# Fitting a nanobody to a basic surface on an ArsR-family regulator

The site on this bacterial ArsR-family transcriptional regulator posed a problem of mixed chemistry. Its largely helical surface set flexible, positively charged arginine and lysine side chains among nonpolar patches and a few acidic residues. Any binder covering it had to compensate for the water stripped from those charges.

Target sequence: MADAQLDALGDANRRQILRLLADGGRSVQEISDALPISRPAVSRHLKLLRGAGLVVEERQGTRRIHRLHDRGVDAVRNYLSELWGEGRS

Starting nanobody (VHH) sequence: QLQLVESGGGLVQPGGSLRLSCEASGFTLSDNDNYWYRQAPGKQRELVAFISEDGDTWYADSVKGRFTISRDNAKNTVYLQMNSLRPEDTAIYYCVTYRIRYGYEYDYWGKGTPVTVSS

Folding the sequences together gives this model.
């Protein structure tokens, strides 16, 4: 749903998390080590990003690895295309 | 009805201990991250302890080594064991659960349980 994804993208820390994940999967601790926010704050941002469909989580033994969802932003892309799409020129 | 109910607060002398309890009804605590916040009079709320759905824990520096968060999944209850209490720990303590439903974030807060540390 585009609205939930747009809301999730509206936070600078969440956008930085997405940038980190563009390079590959990360644990909560690895993300927390790379950002000036606490591990509980990272966990909360990741839960919101997962709920919006932008991030997926995989369990690898005792570790939880977060990655970008392959098609995560399709709803936002479609929404923007309807507003500023090819038919406007 | 979704509910978080804290208990176990009270008046205690410096150096004493208290155990706070937070019982959830209407949802399962272990499916969610669980938080303890506190708010002293005239101050902003601060996060003091966190337990993830997988049991990973975190503590604010001001309470590290003195406070322990734990969860009893059979009782659907989260605890905060507070040892070596100081006057600075005086606050209302809130149990918080963060949930995502239908793509939106919802924070559920208990009513709070007051803790006073004074001689």
């Amino acid at each position: 749903m585009a609205d939930a994804q747009l809301d999730a993208l509206g936070d600078a820390n969440r956008r930085q998390i997405l940038r980190l994940l563009a390079d590959g999967g990360r644990s909560v601790q690895e993300i927390s080590d790379a950002l000036p926010i606490s591990r509980p704050a990272v966990s909360r941002h990741l839960k919101l990003l997962r709920g919006a469909g932008l991030v997926v989580e995989e369990r690898q033994g005792t570790r939880r690895i977060h990655r970008l969802h392959d098609r995560g932003v399709d709803a936002v892309r479609n929404y923007l295309s309807e507003l500023w799409g090819e038919g406007r020129s | 009805q979704l509910q978080l109910v804290e208990s176990g607060g009270g008046l205690v002398q410096p150096g004493g201990s208290l155990r706070l309890s937070c019982e959830a009804s209407g949802f399962t605590l272990s499916d969610n991250d669980n938080y303890w916040y506190r708010q002293a009079p005239g101050k902003q709320r601060e996060l003091v302890a966190f337990i993830s759905e997988d049991g990973d824990t975190w503590y604010a520096d001001s309470v590290k080594g003195r406070f322990t968060i734990s969860r009893d999944n059979a009782k659907n209850t989260v605890y905060l064991q507070m040892n070596s209490l100081r006057p600075e720990d005086t606050a209302i303590y809130y149990c918080v659960t963060y949930r995502i439903r239908y793509g939106y974030e919802y924070d559920y807060w208990g009513k709070g349980t007051p803790v006073t540390v004074s001689s």

All structures and binding effects here were predicted by computation, and none was measured. Each step tested one mutation on the running best, initially the starting design. Residues are numbered sequentially along each chain, without an antibody numbering scheme.

## 1. D54Q

With D54Q, affinity for the target was predicted to stay put. In the binder's CDR2, Asp54 had formed a salt bridge with target Arg64, whereas glutamine simply lay against Arg64 and Glu57. The added packing may have offset the lost charge pair. Binder Asp33 also lost its hydrogen bond to target Ser43, and the mutation was not kept.

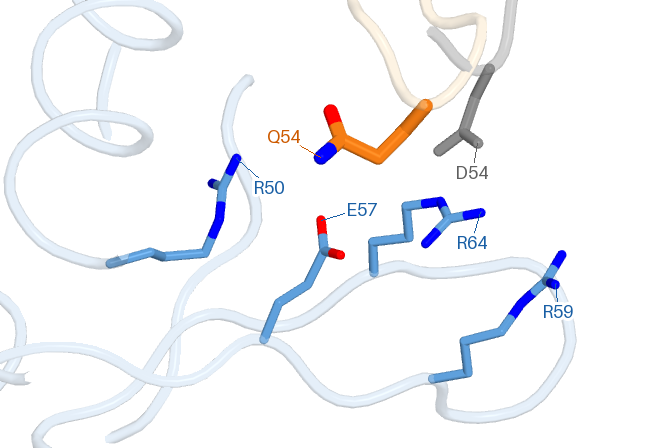
D54Q, with the old side chain in gray, the new one in orange, and target Arg50, Glu57, Arg59 and Arg64 in blue. Each close-up shows one of several predicted models, with close polar atoms joined by dashes; only those that persist from model to model count as bonds in the text.

## 2. W58H

In silico, W58H lowered affinity. The CDR2 tryptophan had covered target Ser38, Arg39 and Pro40, and the histidine variant could not be placed reliably. A smaller, more polar ring probably made a poor substitute for that broad surface.

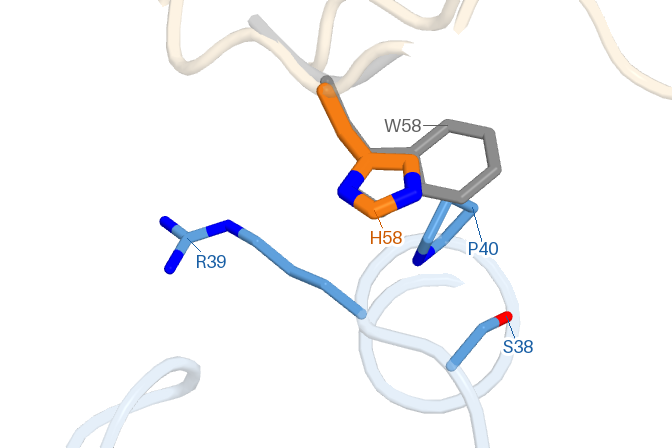
W58H beside target Ser38, Arg39 and Pro40.

## 3. Y104Q

In terms of predicted binding, Y104Q left the binder on par with the running best. This CDR3 tyrosine had only grazed target Asp3, Ala4 and Asp7, so little seemed lost when glutamine made no lasting contact. Binder Asp33 again let go of target Ser43. Tyrosine was retained.

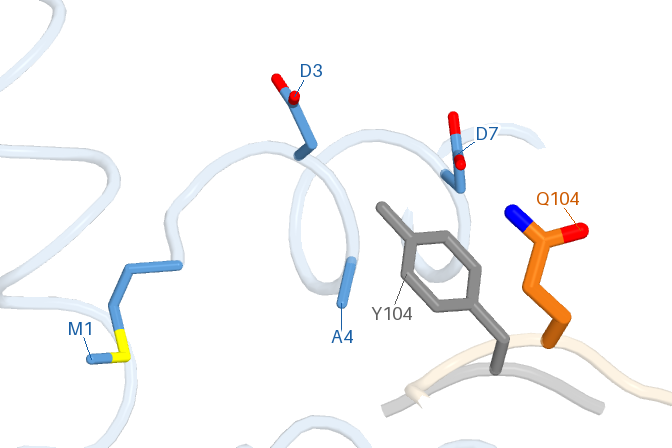
Y104Q near target Asp3, Ala4 and Asp7.

## 4. E53W

With E53W, affinity was expected to decrease. Glu53 in CDR2 had paired with target Lys47, despite lying near the like charge of target Glu57. The tryptophan variant had no dependable placement, perhaps because of the lost charge, the added bulk or both.

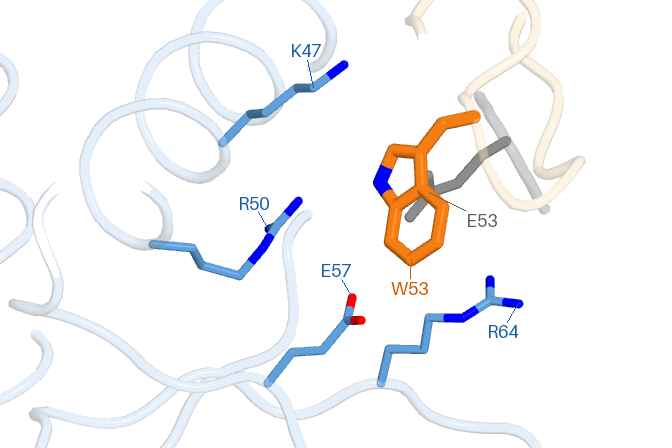
E53W with target Lys47, Arg50, Glu57 and Arg64.

## 5. I100V

In silico, I100V raised affinity greatly, and the variant became the running best. Both side chains at this CDR3 position rested on target Lys47 and Leu48, and binder Asp33 lost its hydrogen bond to target Ser43. These contacts did not explain so large a gain, although valine, one carbon smaller, may have let the loop settle more comfortably.

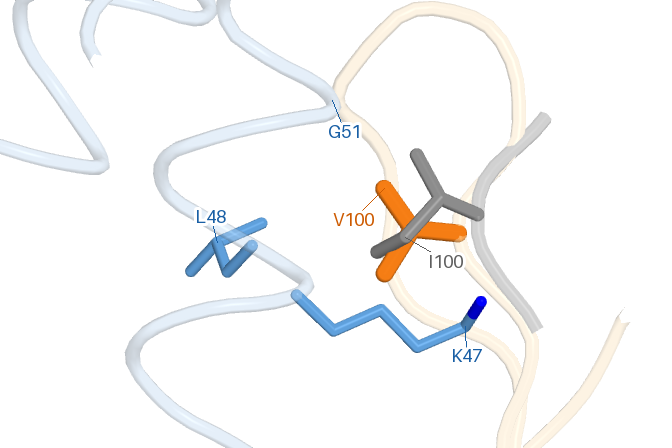
I100V beside target Lys47, Leu48 and Gly51.

## 6. Y98Q

For binding the target, Y98Q was modelled as inferior to the running best. The CDR3 tyrosine had lain against target Arg44 and Lys47, while glutamine reached only Arg44. Binder Val100 also left target Leu48, though binder Tyr104 gained packing and a hydrogen bond with target Asp7. An aromatic ring probably suited the long basic side chains better.

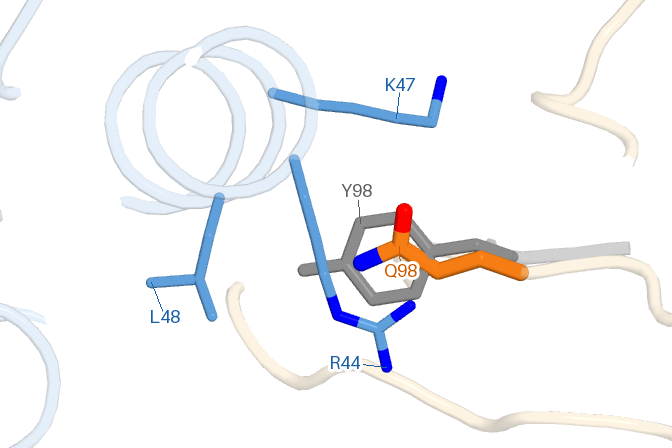
Y98Q with target Arg44, Lys47 and Leu48.

## 7. G103W

With G103W, affinity was predicted to fall. Gly103 in CDR3 had skimmed target Ala4, Leu48, Gly51 and Ala52. Tryptophan leaned on Ala4 and restored the bond from binder Asp33 to target Ser43, but binder Glu105 came away from target Leu48, suggesting that the bulk disturbed the loop.

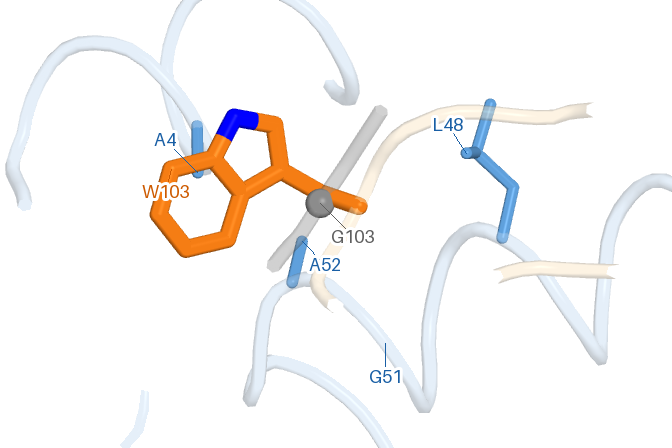
G103W among target Ala4, Leu48, Gly51 and Ala52.

## 8. Y98D

In silico, Y98D lowered affinity sharply. It removed the ring that had lain against target Arg44 and Lys47, and no trustworthy arrangement of the complex emerged. Even beside these basic residues, a short acid apparently could not replace aromatic packing.

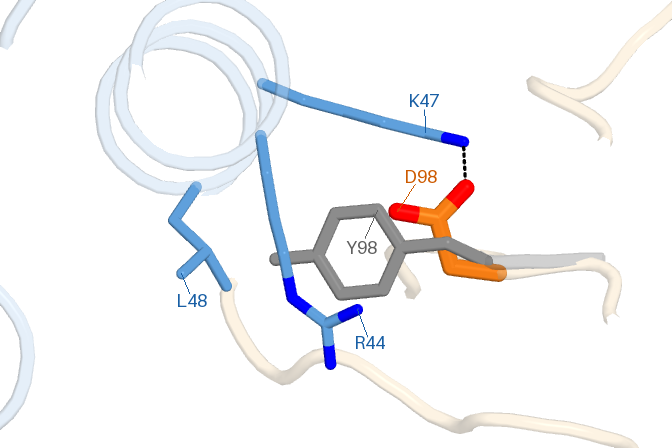
Y98D beside target Arg44, Lys47 and Leu48.

## 9. G103Q

In predicted binding, G103Q fell below the running best. Unlike glycine, glutamine packed against target Ala4 and hydrogen-bonded to its backbone, while binder Asp33 regained target Ser43. These added contacts did not account for the decline. The loop may have needed glycine's small size or backbone freedom.

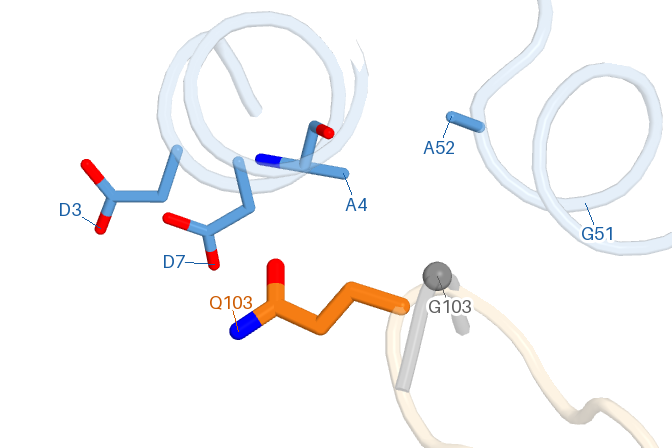
G103Q near target Asp3, Ala4, Asp7, Gly51 and Ala52.

## 10. D107R

With D107R, a drop in affinity was expected. Asp107 in CDR3 had formed a salt bridge with target Arg44, and arginine put a like charge there instead, presumably turning attraction into repulsion. Binder Tyr98 also lost contact with target Lys47, although binder Asp33 recovered its bond to target Ser43.

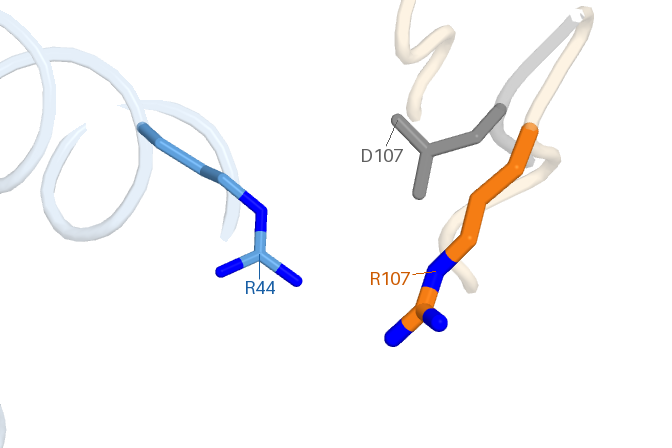
D107R with target Arg44.

## 11. D33T

In silico, D33T reduced affinity. Asp33 in CDR1 had sat at the fringe of target Ser43, Arg44 and Lys47. With threonine, the nanobody docked differently, and this position only brushed target Arg50. The aspartate may have helped orient the binder through longer-range attraction.

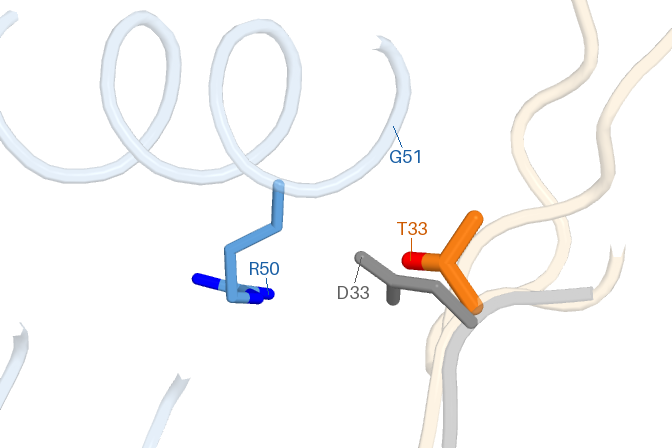
D33T near target Arg50 and Gly51, with the old binder laid onto the new pose.

## 12. V100W

In terms of computed binding, V100W made the binder far inferior to the running best. Tryptophan kept valine's contacts with target Lys47 and Leu48 and added Gly51. Binder Asp33 and Trp58 gained contacts too, but binder Glu53 lost a salt bridge it had been making with target Arg50. Alongside step 5, this suggested a space better suited to a compact side chain.

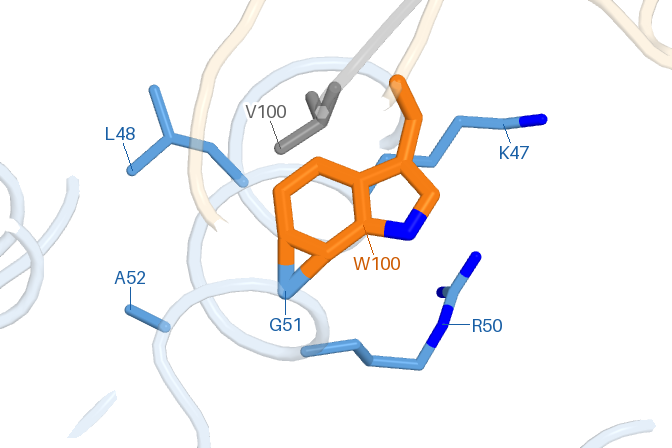
V100W among target Lys47, Leu48, Arg50, Gly51 and Ala52.

## 13. E53D

With E53D, affinity was predicted to hold steady. Binder Glu53 had bridged target Lys47 and Arg50, while the shorter aspartate reached only Lys47. Binder Asp54 no longer sat near the like charge of target Glu57, which may have compensated. Glutamate stayed in the running best.

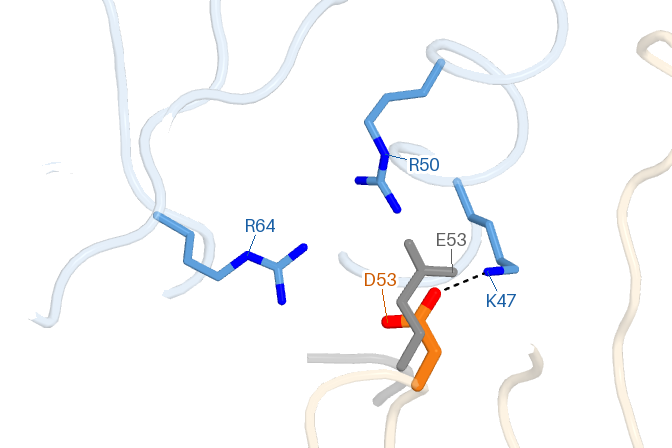
E53D beside target Lys47, Arg50 and Arg64.

## 14. E53N

In silico, E53N weakened binding. The salt bridges to target Lys47 and Arg50 disappeared, and asparagine found no stable partner. Since the similarly sized aspartate had been tolerated, negative charge seemed to matter more than length.

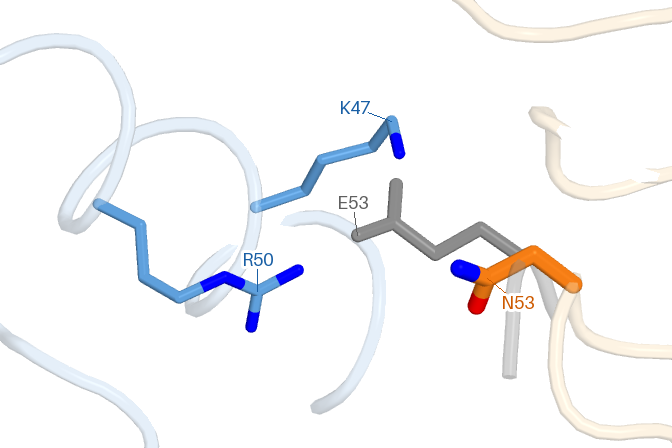
E53N with target Lys47 and Arg50.

## 15. W58D

For binding the target, W58D was predicted to trail the running best. Aspartate still touched target Pro40, but binder Thr57 lost its backbone hydrogen bond to target Arg39, while binder Asp33 regained target Ser43. As with histidine, the smaller side chain probably supported this edge of the interface less well.

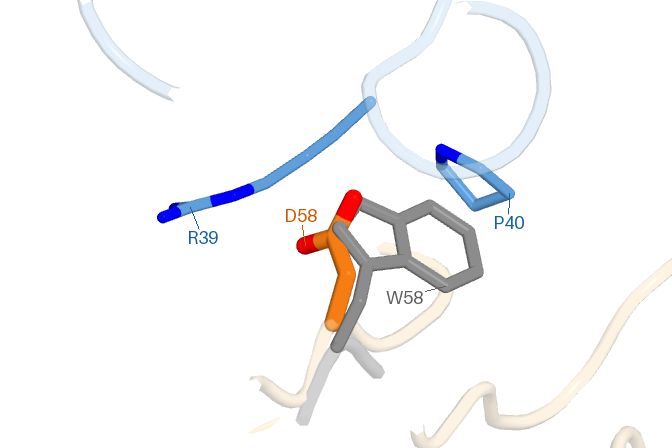
W58D beside target Arg39 and Pro40.

## 16. G103E

With G103E, affinity was expected to fall steeply. Glutamate rested on target Ala4, and binder Asp33 again bonded to target Ser43. However, binder Val100 left target Leu48, and binder Glu105 lost its salt bridge to target Arg44. A side chain here again appeared to unsettle CDR3, with the nearby target Asp3 perhaps adding repulsion.

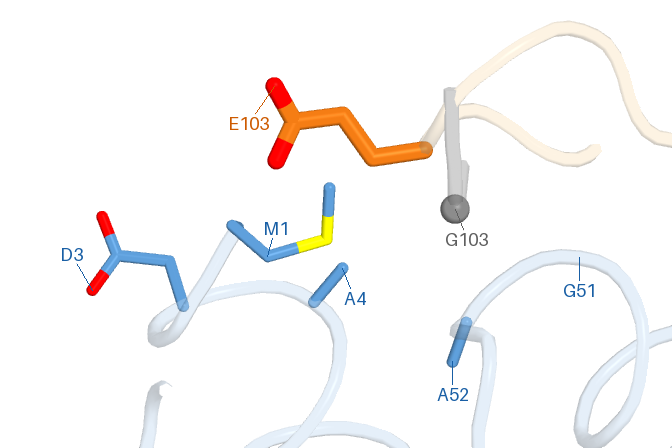
G103E near target Asp3, Ala4, Gly51 and Ala52.

## 17. Y102G

In silico, Y102G raised affinity, and it joined I100V in the running best. The CDR3 tyrosine had made only glancing contact with target Ala4 and Gly51, and glycine merely grazed Ala4. The contacts offered no explanation, though glycine may have eased the turn of the loop.

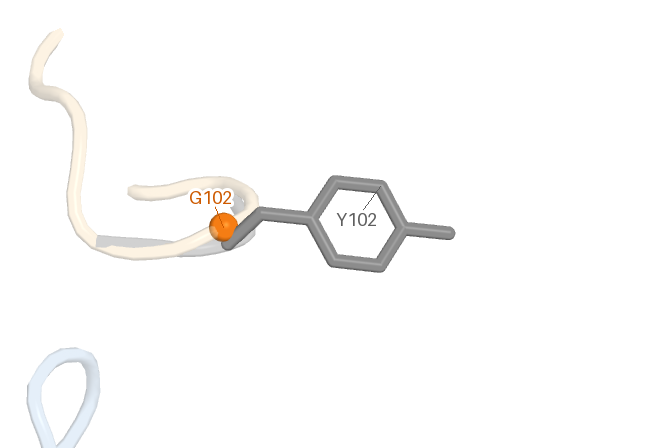
Y102G, with no target residue close enough to be drawn.

## 18. D54Y

In terms of predicted binding, D54Y made the binder superior to the running best, and it was kept. Binder Asp54 had paired with target Arg64 while lying close to the acidic Glu57. Tyrosine packed against both and against target Arg50, to which it also hydrogen-bonded. Broader contact and relief from repulsion plausibly outweighed losing the Arg64 salt bridge, along with that between binder Asp56 and target Arg39.

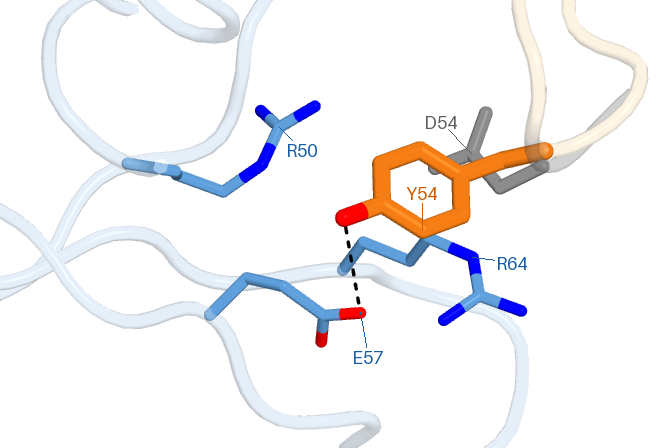
D54Y beside target Arg50, Glu57 and Arg64.

## The resulting design

The best design overall carried I100V+Y102G+D54Y. It was predicted to bind far better than the start, with moderate confidence in its modelled interface.

Final sequence: QLQLVESGGGLVQPGGSLRLSCEASGFTLSDNDNYWYRQAPGKQRELVAFISEYGDTWYADSVKGRFTISRDNAKNTVYLQMNSLRPEDTAIYYCVTYRVRGGYEYDYWGKGTPVTVSS

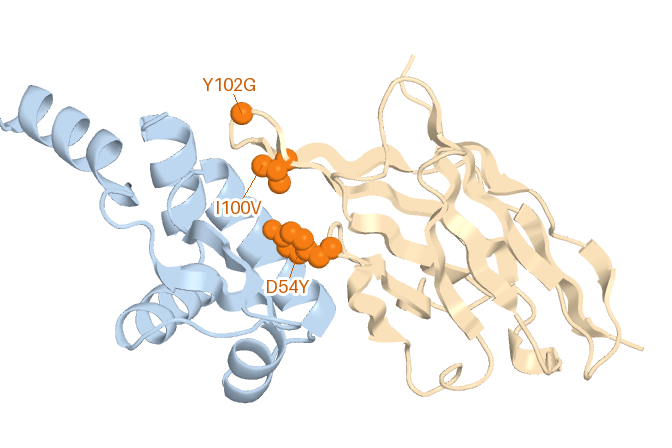
The whole final complex, with the target in pale blue, the binder in pale orange and the I100V+Y102G+D54Y side chains as orange spheres.

## What this target wants from a binder

The predictions favored acids at the binder positions facing the target's basic helix: glutamate or aspartate at 53 for Lys47, and Glu105 and Asp107 for Arg44, although Glu105 was never varied. At position 54, where target Glu57 lay among arginines, tyrosine fared better than an acid.

They also favored packing matched to the available space. Binder Trp58 covered target Arg39 and Pro40, supported by binder Leu47, Phe50 and the Thr57 backbone. In CDR3, aromatic Tyr98 suited target Arg44 and Lys47, compact Val100 suited target Lys47 and Leu48, and glycine was preferred at 102 and 103.

The changes to avoid, on these predictions, were smaller polar residues at binder positions 58 and 98, bulk at 100, a side chain at 103, and loss of the acid at 33, 53 or 107. Extra contacts alone were a poor guide, since the hydrogen bond from binder Asp33 to target Ser43 repeatedly returned in variants predicted to bind less well.